The target is antibiotic biosynthesis monooxygenase from an Anaerolineales bacterium: MKNKHGGNVSATTIKRIGTMTAQPDKGDELAAFAREIIMPALQMAEGCLSCELLRSQSDPNTIMIIEHWTSEAHHQASVKHIRPEDIQRVMGLLAGAPAGDYYHSLTLFQADHAE

The starting antibody Fv, with its heavy chain (HC) and light chain (LC) each numbered sequentially: VH: QVQLQESGPGLVKPSETLSLTCTVSGGSISIGSYSWGWIRQPPGKGLEWIGSISNSGRTNYNPSLKSRVTISVDTSKNQFSLKMNSMTAADTAVYYCARYGGSIRIDGYRGFVSFIDYWGQGTLVTVSS VL: QSALTQPPSVSGAPGQRVAISCTGSSADIGAGWFVHWYQQLPRTAPKLLIYGNDQRPSGVPDRFSGSQSGTSASLVITGLQPEDEADYFCQSLLFFVNIEVFGTGTKVTVL

Modelled complex:
């Protein structure tokens, strides 16, 4: 729903951009894990407004997830939808700690074409 | 064998900034996939994580302290540092530097996990009002 | 401020078994991921005792063992000895936000 200007409310929503890098030769497994486990969990999570899973073309072992949340707290709570054993499995695929940050959206353009 | 040694003032006045340095010996701070962190322990109380910095320069901070904490690394001196602004009596504690890292074998793979394998000996910082 | 919950104290006679629980919630912290344990002898820095739920570093006696199930982890000391009198802390990582969290700590007293 489009907000009226006058200082209201879309400034209270937030983007989360996270990256994960797999160990050598584990990129396909990480991507499958993200598609099959992480994305459904985010889809079920309260406050998730949109989510996109990306895979780096230059480094296929790296994925990125761009998420839009009603709040940081909603993002943090979303982990409850991922089983502890699945979290242990993904930590076994990674080359290092996940990275991520929260961003306020400053502007968004969408083209009118929808095909 | 890696060793960590804290250095800095033992006494800080209220509202001033704490500045601590951890010197790493027996290994290079820039080699491997380790993170370098700070933990504190008020007298007679438990451990509280302050934050960490990775070898790529990425920082993570305890949300309750984030607004007043900066962690940085100086690879040329093999050191990392803590700056904590606006000290109060509640910040009186033993401050430890630490190395986070390591891996565990999970189903034949090496999984990256975050545990502290080396601690400094700790330095007491008293905030005197 | 998130923390993993541990009992404040446990005690046992020499030779006995004691267990220390470490409990998080599935929504916040310690959701049964990887839990690590540290021993802190009086007036000393903590040292690593168990990592990755159940792995024992070189030099740690085999009377120390760890396990994890669900949102709970456990440190077990069998054959309790006087030198085991110390504070014990669990620790875990909140994966998606990269926050390290310690347990509230448990004092082990040897009777």
């Amino acid at each position: 729903m489009k907000n009226k200007h006058g200082g209201n409310v879309s400034a209270t929503t937030i983007k989360r951009i996270g990256t994960m890098t797999a160990q050598p030769d584990k990129g396909d497994e990480l991507a499958a894990f993200a598609r099959e486990i992480i994305m459904p969990a985010l889809q079920m999570a309260e406050g998730c407004l949109s989510c996109e899973l990306l895979r780096s073309q230059s480094d296929p072992n790296t994925i990125m997830i761009i998420e839009h949340w009603t709040s940081e707290a909603h993002h943090q709570a979303s982990v409850k939808h991922i089983r502890p054993e699945d979290i242990q499995r993904v930590m076994g695929l990674l080359a290092g700690a996940p990275a991520g940050d929260y961003y306020h959206s400053l502007t968004l353009f969408q083209a009118d074409h929808a095909e | 064998q890696v060793q960590l040694q804290e250095s800095g003032p033992g006494l800080v006045k209220p509202s001033e900034t704490l500045s601590l340095t951890c010197t790493v010996s027996g290994g290079s701070i820039s080699i491997g996939s380790y993170s370098w962190g700070w933990i504190r322990q008020p007298p007679g109380k438990g451990l509280e994580w302050i934050g960490s910095i990775s070898n790529s320069g990425r920082t993570n901070y305890n949300p309750s302290l984030k607004s007043r904490v900066t962690i940085s690394v100086d690879t040329s001196k093999n050191q990392f540092s803590l700056k904590m602004n606006s000290m109060t009596a509640a910040d009186t504690a033993v401050y430890y530097c630490a190395r986070y890292g390591g891996s565990i074998r999970i189903d034949g793979y090496r999984g990256f996990v975050s545990f502290i394998d080396y601690w400094g000996q700790g330095t007491l910082v008293t905030v005197s009002s | 401020q998130s923390a993993l919950t541990q009992p404040p104290s446990v005690s046992g006679a020499p030779g006995q078994r004691v267990a220390i629980s470490c409990t998080g919630s599935s929504a916040d912290i310690g959701a049964g991921w990887f839990v690590h344990w540290y021993q802190q002898l009086p007036r000393t820095a903590p040292k690593l005792l168990i990592y990755g739920n159940d792995q024992r570093p070189s030099g740690v006696p085999d009377r120390f063992s760890g396990s994890q199930s669900g949102t709970s982890a456990s440190l077990v000391i069998t054959g309790l000895q006087p030198e085991d009198e110390a504070d014990y802390f669990c620790q875990s990582l909140l994966f998606f936000v990269n926050i390290e969290v310690f347990g509230t700590g448990t004092k082990v007293t040897v009777l």

All structures and binding effects described here are inferred by computation, not measured.

## Variant 1

Q: What follows from combining HC S33→L in CDR-H1, HC G111→N in CDR-H3 and LC N98→R in CDR-L3?

A: The swaps are predicted to diminish binding, so the starting Fv remains the working design. LC N98 normally hydrogen-bonds to the backbone of target P98, HC G111 grazes target Q23, M91 and G92, and HC S33 has no stable partner. The variant cannot be placed reliably, leaving the cause open.

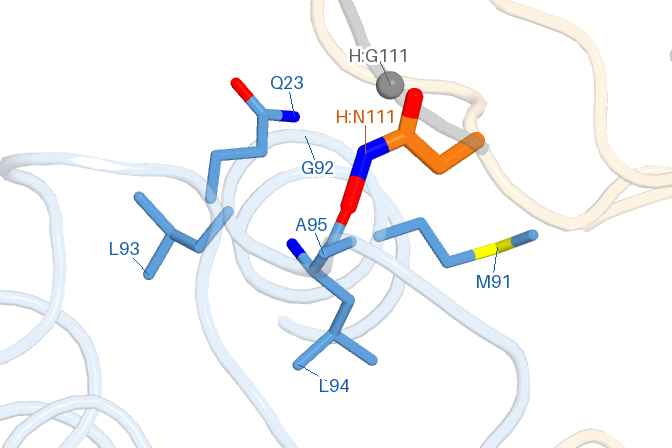
HC G111→N near target Q23, M91 and G92, with the old side chain gray, the new one orange and target residues blue. Here and below, any dashes link polar atoms that lie close in one sampled model; only those that persist from model to model count as bonds in the text.

## Variant 2

Q: What does LC F95→L, in CDR-L3, do alone?

A: Predicted affinity rises, and the swap is kept. Phenylalanine lies against target I87, V90, M91, L94 and P98; leucine retains M91, L94 and P98. The backbone hydrogen bond from LC F96 to target R16 also disappears. These losses do not explain the gain, though a smaller, nonaromatic side chain may fit this hydrophobic patch more comfortably.

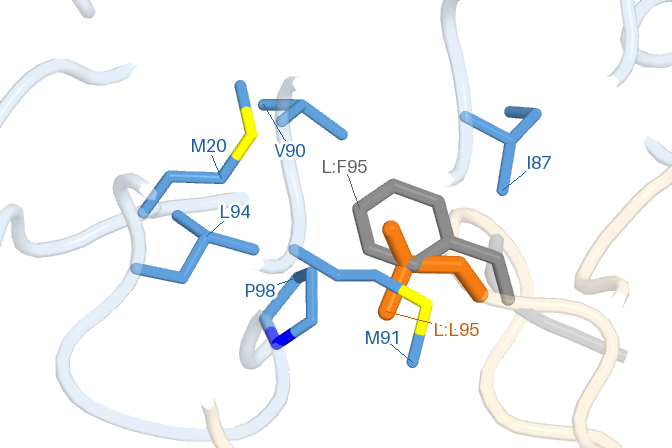
LC F95→L among target I87, V90, M91, L94 and P98.

## Variant 3

Q: How does the design respond to HC R58→N in CDR-H2 with LC V97→L in CDR-L3?

A: The modelled interaction gets stronger, and both swaps carry forward. LC 97 shifts its contacts along a target helix, from H75 and Q76 to Q76 and V79, a plausible nonpolar partner for leucine. LC F96 regains its bond to target R16, while HC 58 eases away from target A99 and LC I99 leaves target Q76. Neither swap can be credited alone.

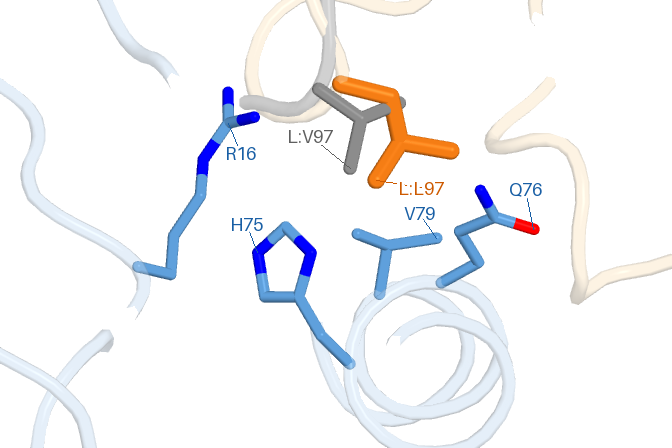
LC V97→L beside target H75, Q76 and V79.

## Variant 4

Q: What happens with HC G111→F in CDR-H3 and LC I29→V in CDR-L1?

A: The pair is predicted to boost binding and joins the working design. Where glycine only skims the surface, phenylalanine covers target Q88, M91 and G92, and neighboring HC R110 settles against target Q23. LC V29 just reaches target V79. Burial of the helix surface under the ring is a likely contributor, though the swaps are not separated.

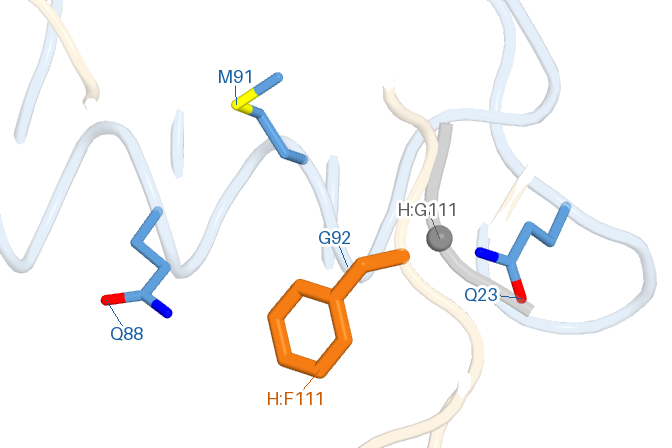
HC G111→F with target Q23, Q88, M91 and G92.

## Variant 5

Q: CDR-H3 takes HC F111→I and HC F112→S, and CDR-L1 takes LC A31→V. What results?

A: The set is predicted to be tolerated, with little net change, and is not adopted. The pose shifts: HC 111 moves to target Q23 and A95, and HC 112 trades its backbone hydrogen bond with target M91 for one with A95. HC R110 loses target Q23, and LC 31 its faint touch on target P84. New contacts may compensate, as HC Y109 meets target P24 and LC W33 meets target M91 and L94.

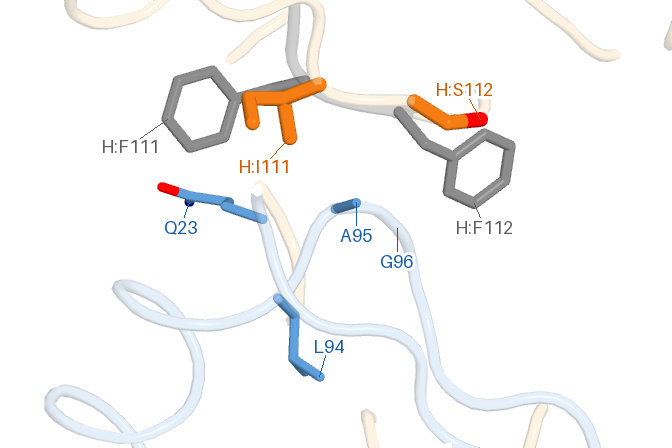
HC F111→I and HC F112→S near target Q23, L94, A95 and G96, with the old binder laid onto the new pose.

## Variant 6

Q: What is the effect of HC F112→M in CDR-H3 plus LC L97→T in CDR-L3?

A: Predicted affinity falls sharply, and both are discarded. The swaps remove a ring resting on target G96 and A97 and put a shorter, polar side chain where leucine meets target Q76 and V79. Either could cost nonpolar contact, but no dependable structure emerges to confirm this.

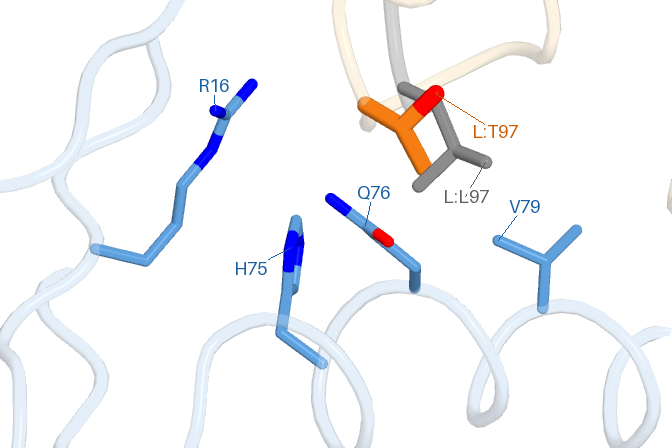
LC L97→T near target R16, H75, Q76 and V79.

## Variant 7

Q: How do HC S33→Y in CDR-H1 and LC N98→I in CDR-L3 fare together?

A: They are predicted to be advantageous and are retained. LC 98 gives up hydrogen bonds to target R16 and the P98 backbone, and instead nestles against target P98 and A99. HC Y33 brushes target A95, whose backbone gains a hydrogen bond from HC R110. Hydrogen bonds must repay the cost of displacing water, so nonpolar packing may be the better bargain at LC 98.

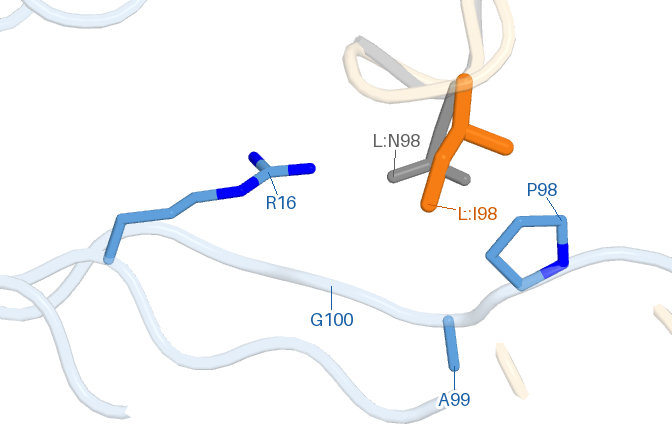
LC N98→I beside target R16, P98 and A99.

## Variant 8

Q: What comes of LC A27→T in CDR-L1 with LC F96→Q in CDR-L3?

A: The modelled interaction gets much weaker, so the working design stands. LC F96 lies among target I38, I82 and I87. Glutamine keeps I87 and hydrogen-bonds to the target V79 backbone, but loses I38, I82 and the bond to target R16. LC T27 only grazes target V79 and K80, making a polar amide at a hydrophobic site the likelier cause.

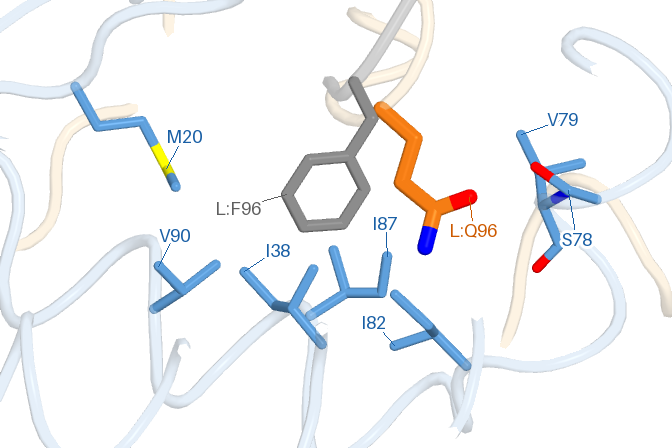
LC F96→Q among target I38, V79, I82 and I87.

## Variant 9

Q: And LC A27→Q in CDR-L1 with LC I98→W in CDR-L3?

A: This pair is predicted to be severely damaging and is dropped. Tryptophan keeps target P98 but loses A99, and HC R110 no longer bonds to target A95. LC 27 merely moves its light touch from target V79 to K80. The indole may be too bulky for the space isoleucine occupies.

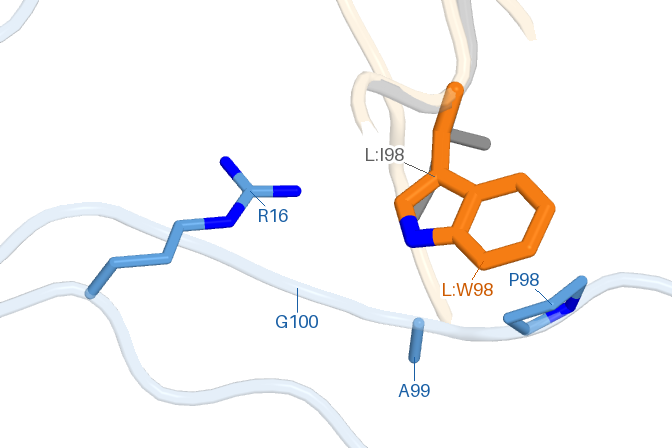
LC I98→W beside target R16, P98, A99 and G100.

## Variant 10

Q: What do HC Y33→G in CDR-H1, HC F112→Y in CDR-H3 and LC A31→F in CDR-L1 do together?

A: Predicted affinity rises, and all three enter the working design. HC Y112 preserves the backbone bond with target M91 and the contacts with G96 and A97, while extending to L94 and P98. HC G33 has no lasting contact, and LC F31, like alanine, only skims target P84 and I87. Broader coverage of the target loop is the most visible explanation, though it is not isolated.

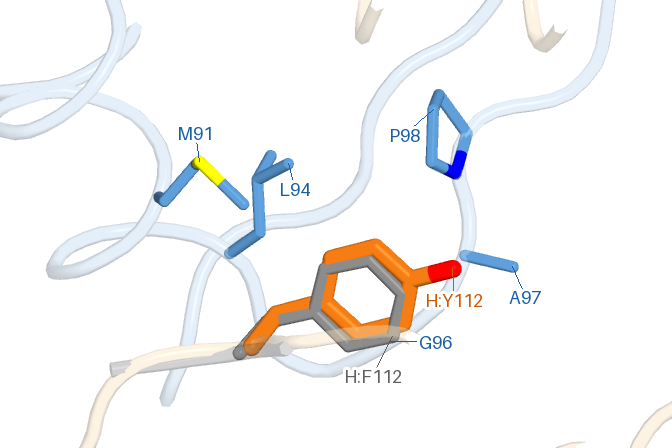
HC F112→Y with target M91, L94, G96, A97 and P98.

## Variant 11

Q: Suppose CDR-H3 receives HC Y109→E and HC F111→V, and CDR-L3 receives LC L97→F. What changes?

A: The combination is predicted to diminish binding greatly and is set aside. HC E109 forms a salt bridge with target K26, and LC F97 adds target H75. However, HC V111 no longer reaches target Q88, HC Y112 loses target P98, and LC F96 loses target M20. The new charge pair apparently cannot offset looser packing across both chains.

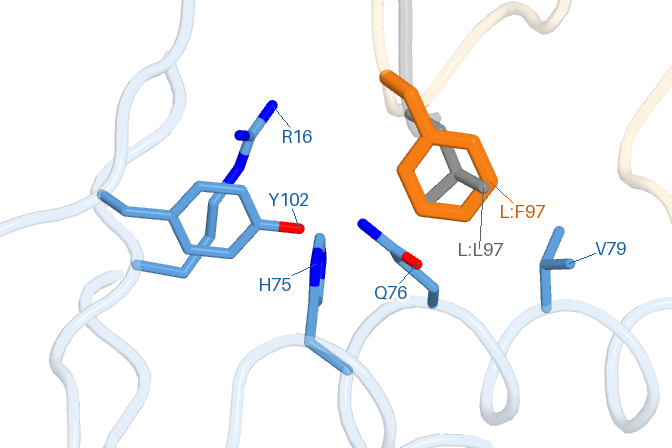
LC L97→F near target H75, Q76, V79 and Y102.

## Variant 12

Q: Where do HC Y112→W in CDR-H3 and LC G30→V in CDR-L1 lead?

A: The modelled interaction gets weaker, and neither is kept. Tryptophan holds the tyrosine's contacts and also leans on target M91, while LC V30 stays marginal. Meanwhile LC F34 loses target Q88, and LC L95 loses target M91 and L94. Added bulk may push these LC residues off a surface the two chains share.

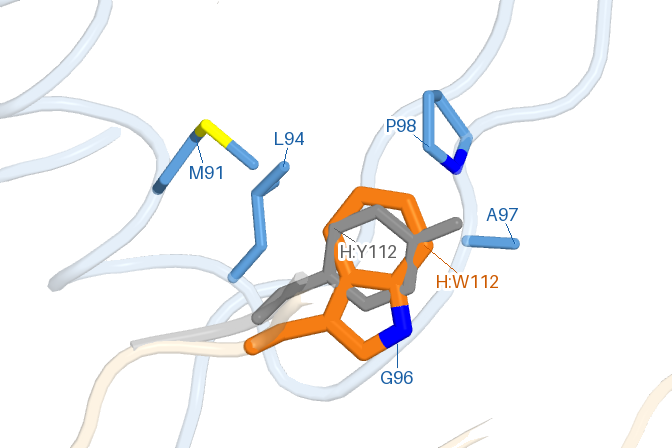
HC Y112→W with target M91, L94, G96, A97 and P98.

## Variant 13

Q: Within CDR-L3, what if neighbors trade side chains through LC L95→F and LC F96→L?

A: Predicted affinity falls, so the earlier arrangement stays. LC F95 adds target M20 and V90, but HC Y112 loses target L94. LC L96 touches target V79 and I82, giving up M20, I38, I87 and the bond to R16. Together with variant 2, this suggests that the ring belongs at LC 96 and the leucine at LC 95.

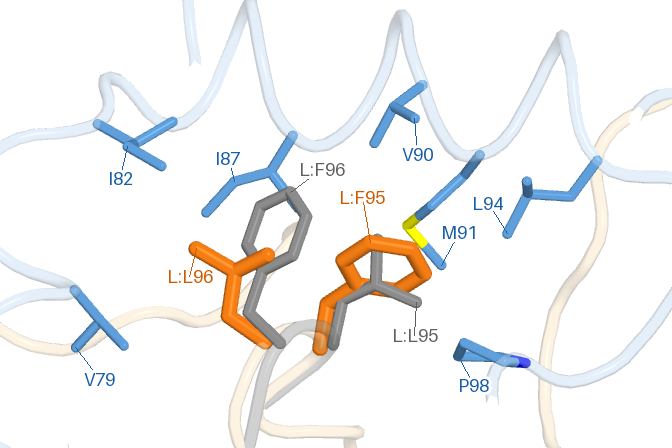
LC L95→F and LC F96→L among target V79, I82, I87, V90, M91 and L94.

## Variant 14

Q: How does LC F31→L in CDR-L1 with LC I98→P in CDR-L3 turn out?

A: The swaps are predicted to be highly damaging and are not carried forward. LC F31 only brushes target P84 and I87, whereas LC I98 sits against target P98 and A99. Proline restricts the backbone and might distort CDR-L3, but the binding geometry is too uncertain to tell.

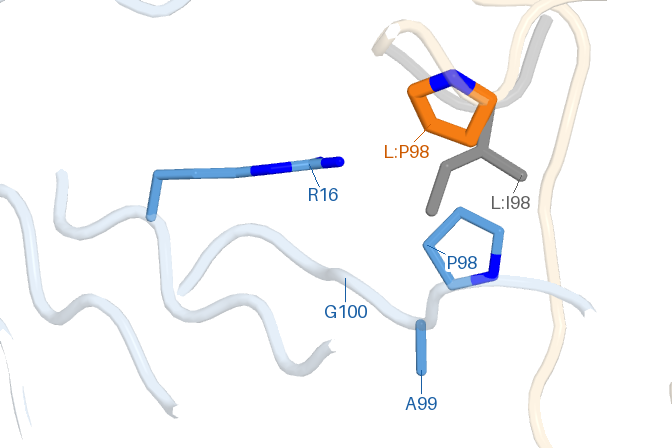
LC I98→P near target R16, P98 and A99, with the variant laid onto the earlier design's pose.

## Variant 15

Q: What does the single CDR-L3 swap LC F96→Y do?

A: Predicted affinity falls steeply, and phenylalanine stays. Tyrosine leaves target M20, I38 and I87 to lie along H75, S78, V79 and I82, hydrogen-bonding to S78. The backbone bond to target R16 goes, as does the contact of LC L95 with target M91. The hydrophobic pocket probably cannot satisfy a hydroxyl, so the ring moves toward a polar partner at the expense of burial.

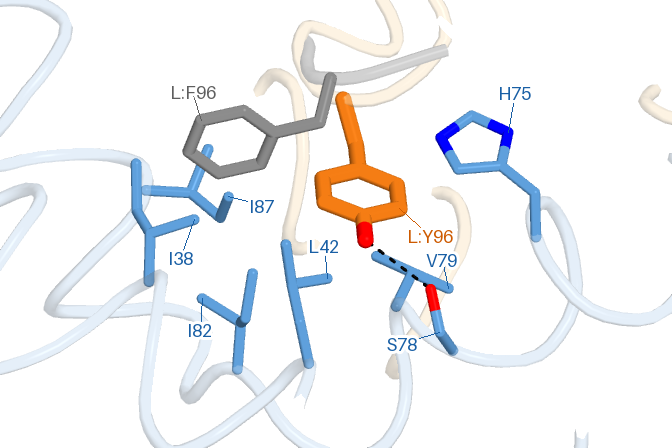
LC F96→Y among target I38, H75, S78, V79, I82 and I87.

## Variant 16

Q: What follows from LC V29→R in CDR-L1 and LC L97→M in CDR-L3?

A: Predicted affinity is essentially level, and the working design is unchanged. Arginine keeps target K80, hydrogen-bonds to its backbone and adds target V79. Methionine holds target Q76 but lets go of V79. The gain and loss may cancel, or both may matter little.

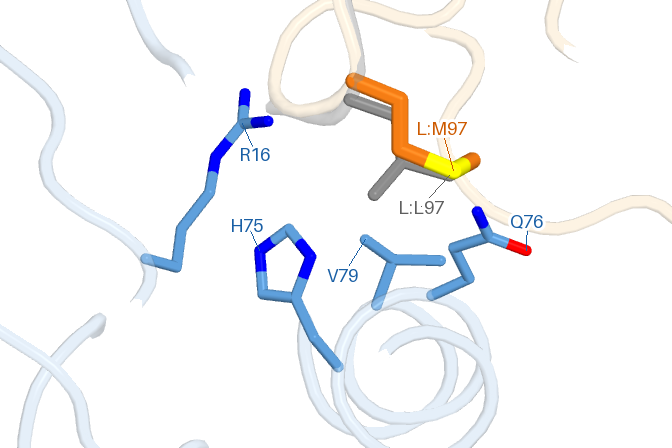
LC L97→M beside target H75, Q76 and V79.

## Variant 17

Q: How does the design take HC Y112→Q in CDR-H3 with LC L95→M in CDR-L3?

A: The modelled interaction gets far weaker, and the pair is rejected. HC Y112 and LC L95 both rest on target L94 and P98, so making both more flexible, and one more polar, may undo that shared packing. Without a trustworthy pose, this remains conjecture.

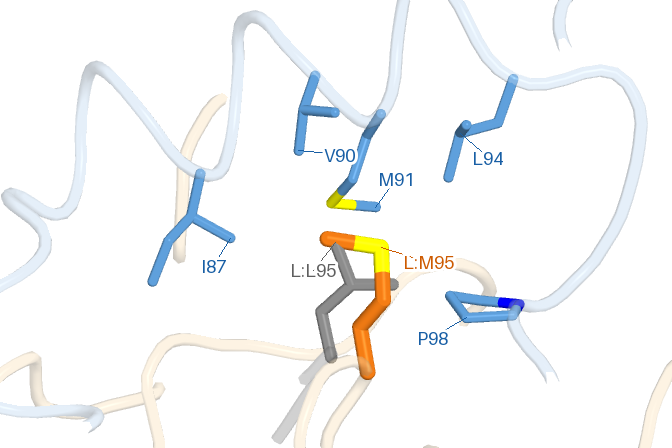
LC L95→M among target I87, V90, M91, L94 and P98.

## What the predictions favor

The best design overall is variant 10: VH: QVQLQESGPGLVKPSETLSLTCTVSGGSISIGGYSWGWIRQPPGKGLEWIGSISNSGNTNYNPSLKSRVTISVDTSKNQFSLKMNSMTAADTAVYYCARYGGSIRIDGYRFYVSFIDYWGQGTLVTVSS VL: QSALTQPPSVSGAPGQRVAISCTGSSADVGFGWFVHWYQQLPRTAPKLLIYGNDQRPSGVPDRFSGSQSGTSASLVITGLQPEDEADYFCQSLLLFLIIEVFGTGTKVTVL

It carries HC S33→G, R58→N, G111→F and F112→Y, with LC I29→V, A31→F, F95→L, V97→L and N98→I. Its predicted binding is far stronger than that of the start, and its interface is modelled with confidence.

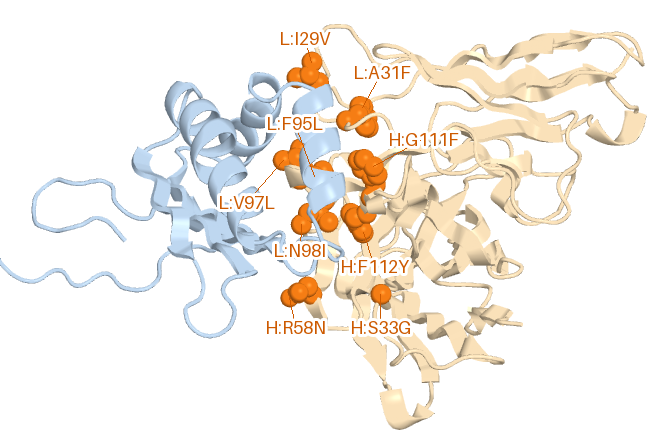
The whole final complex, with the target pale blue, the binder pale orange and side chains that differ from the start as orange spheres.

The predictions favor a closely fitted, hydrophobic CDR-L3. Single swaps give the clearest evidence: leucine at LC 95, against target M91, L94 and P98, and phenylalanine at LC 96, among target M20, I38, I82 and I87. Combined swaps support leucine at LC 97, on target Q76 and V79, and isoleucine at LC 98, on target P98 and A99.

In CDR-H3, they favor phenylalanine at HC 111 over target Q88, M91 and G92, and tyrosine at HC 112 along the target loop from L94 to P98. Hydrogen bonds from the binder backbone frame this packing, linking HC R110, HC Y112, LC G32 and LC F96 to target Q23, M91, Q88 and R16, respectively.

The predictions disfavor polar groups at LC 96. Less certainly, because other swaps accompany them, they disfavor arginine, tryptophan or proline at LC 98, threonine or phenylalanine at LC 97, and methionine, glutamine or tryptophan at HC 112. An added hydrogen bond, salt bridge or larger ring is not expected to help when it disturbs the surrounding hydrophobic fit.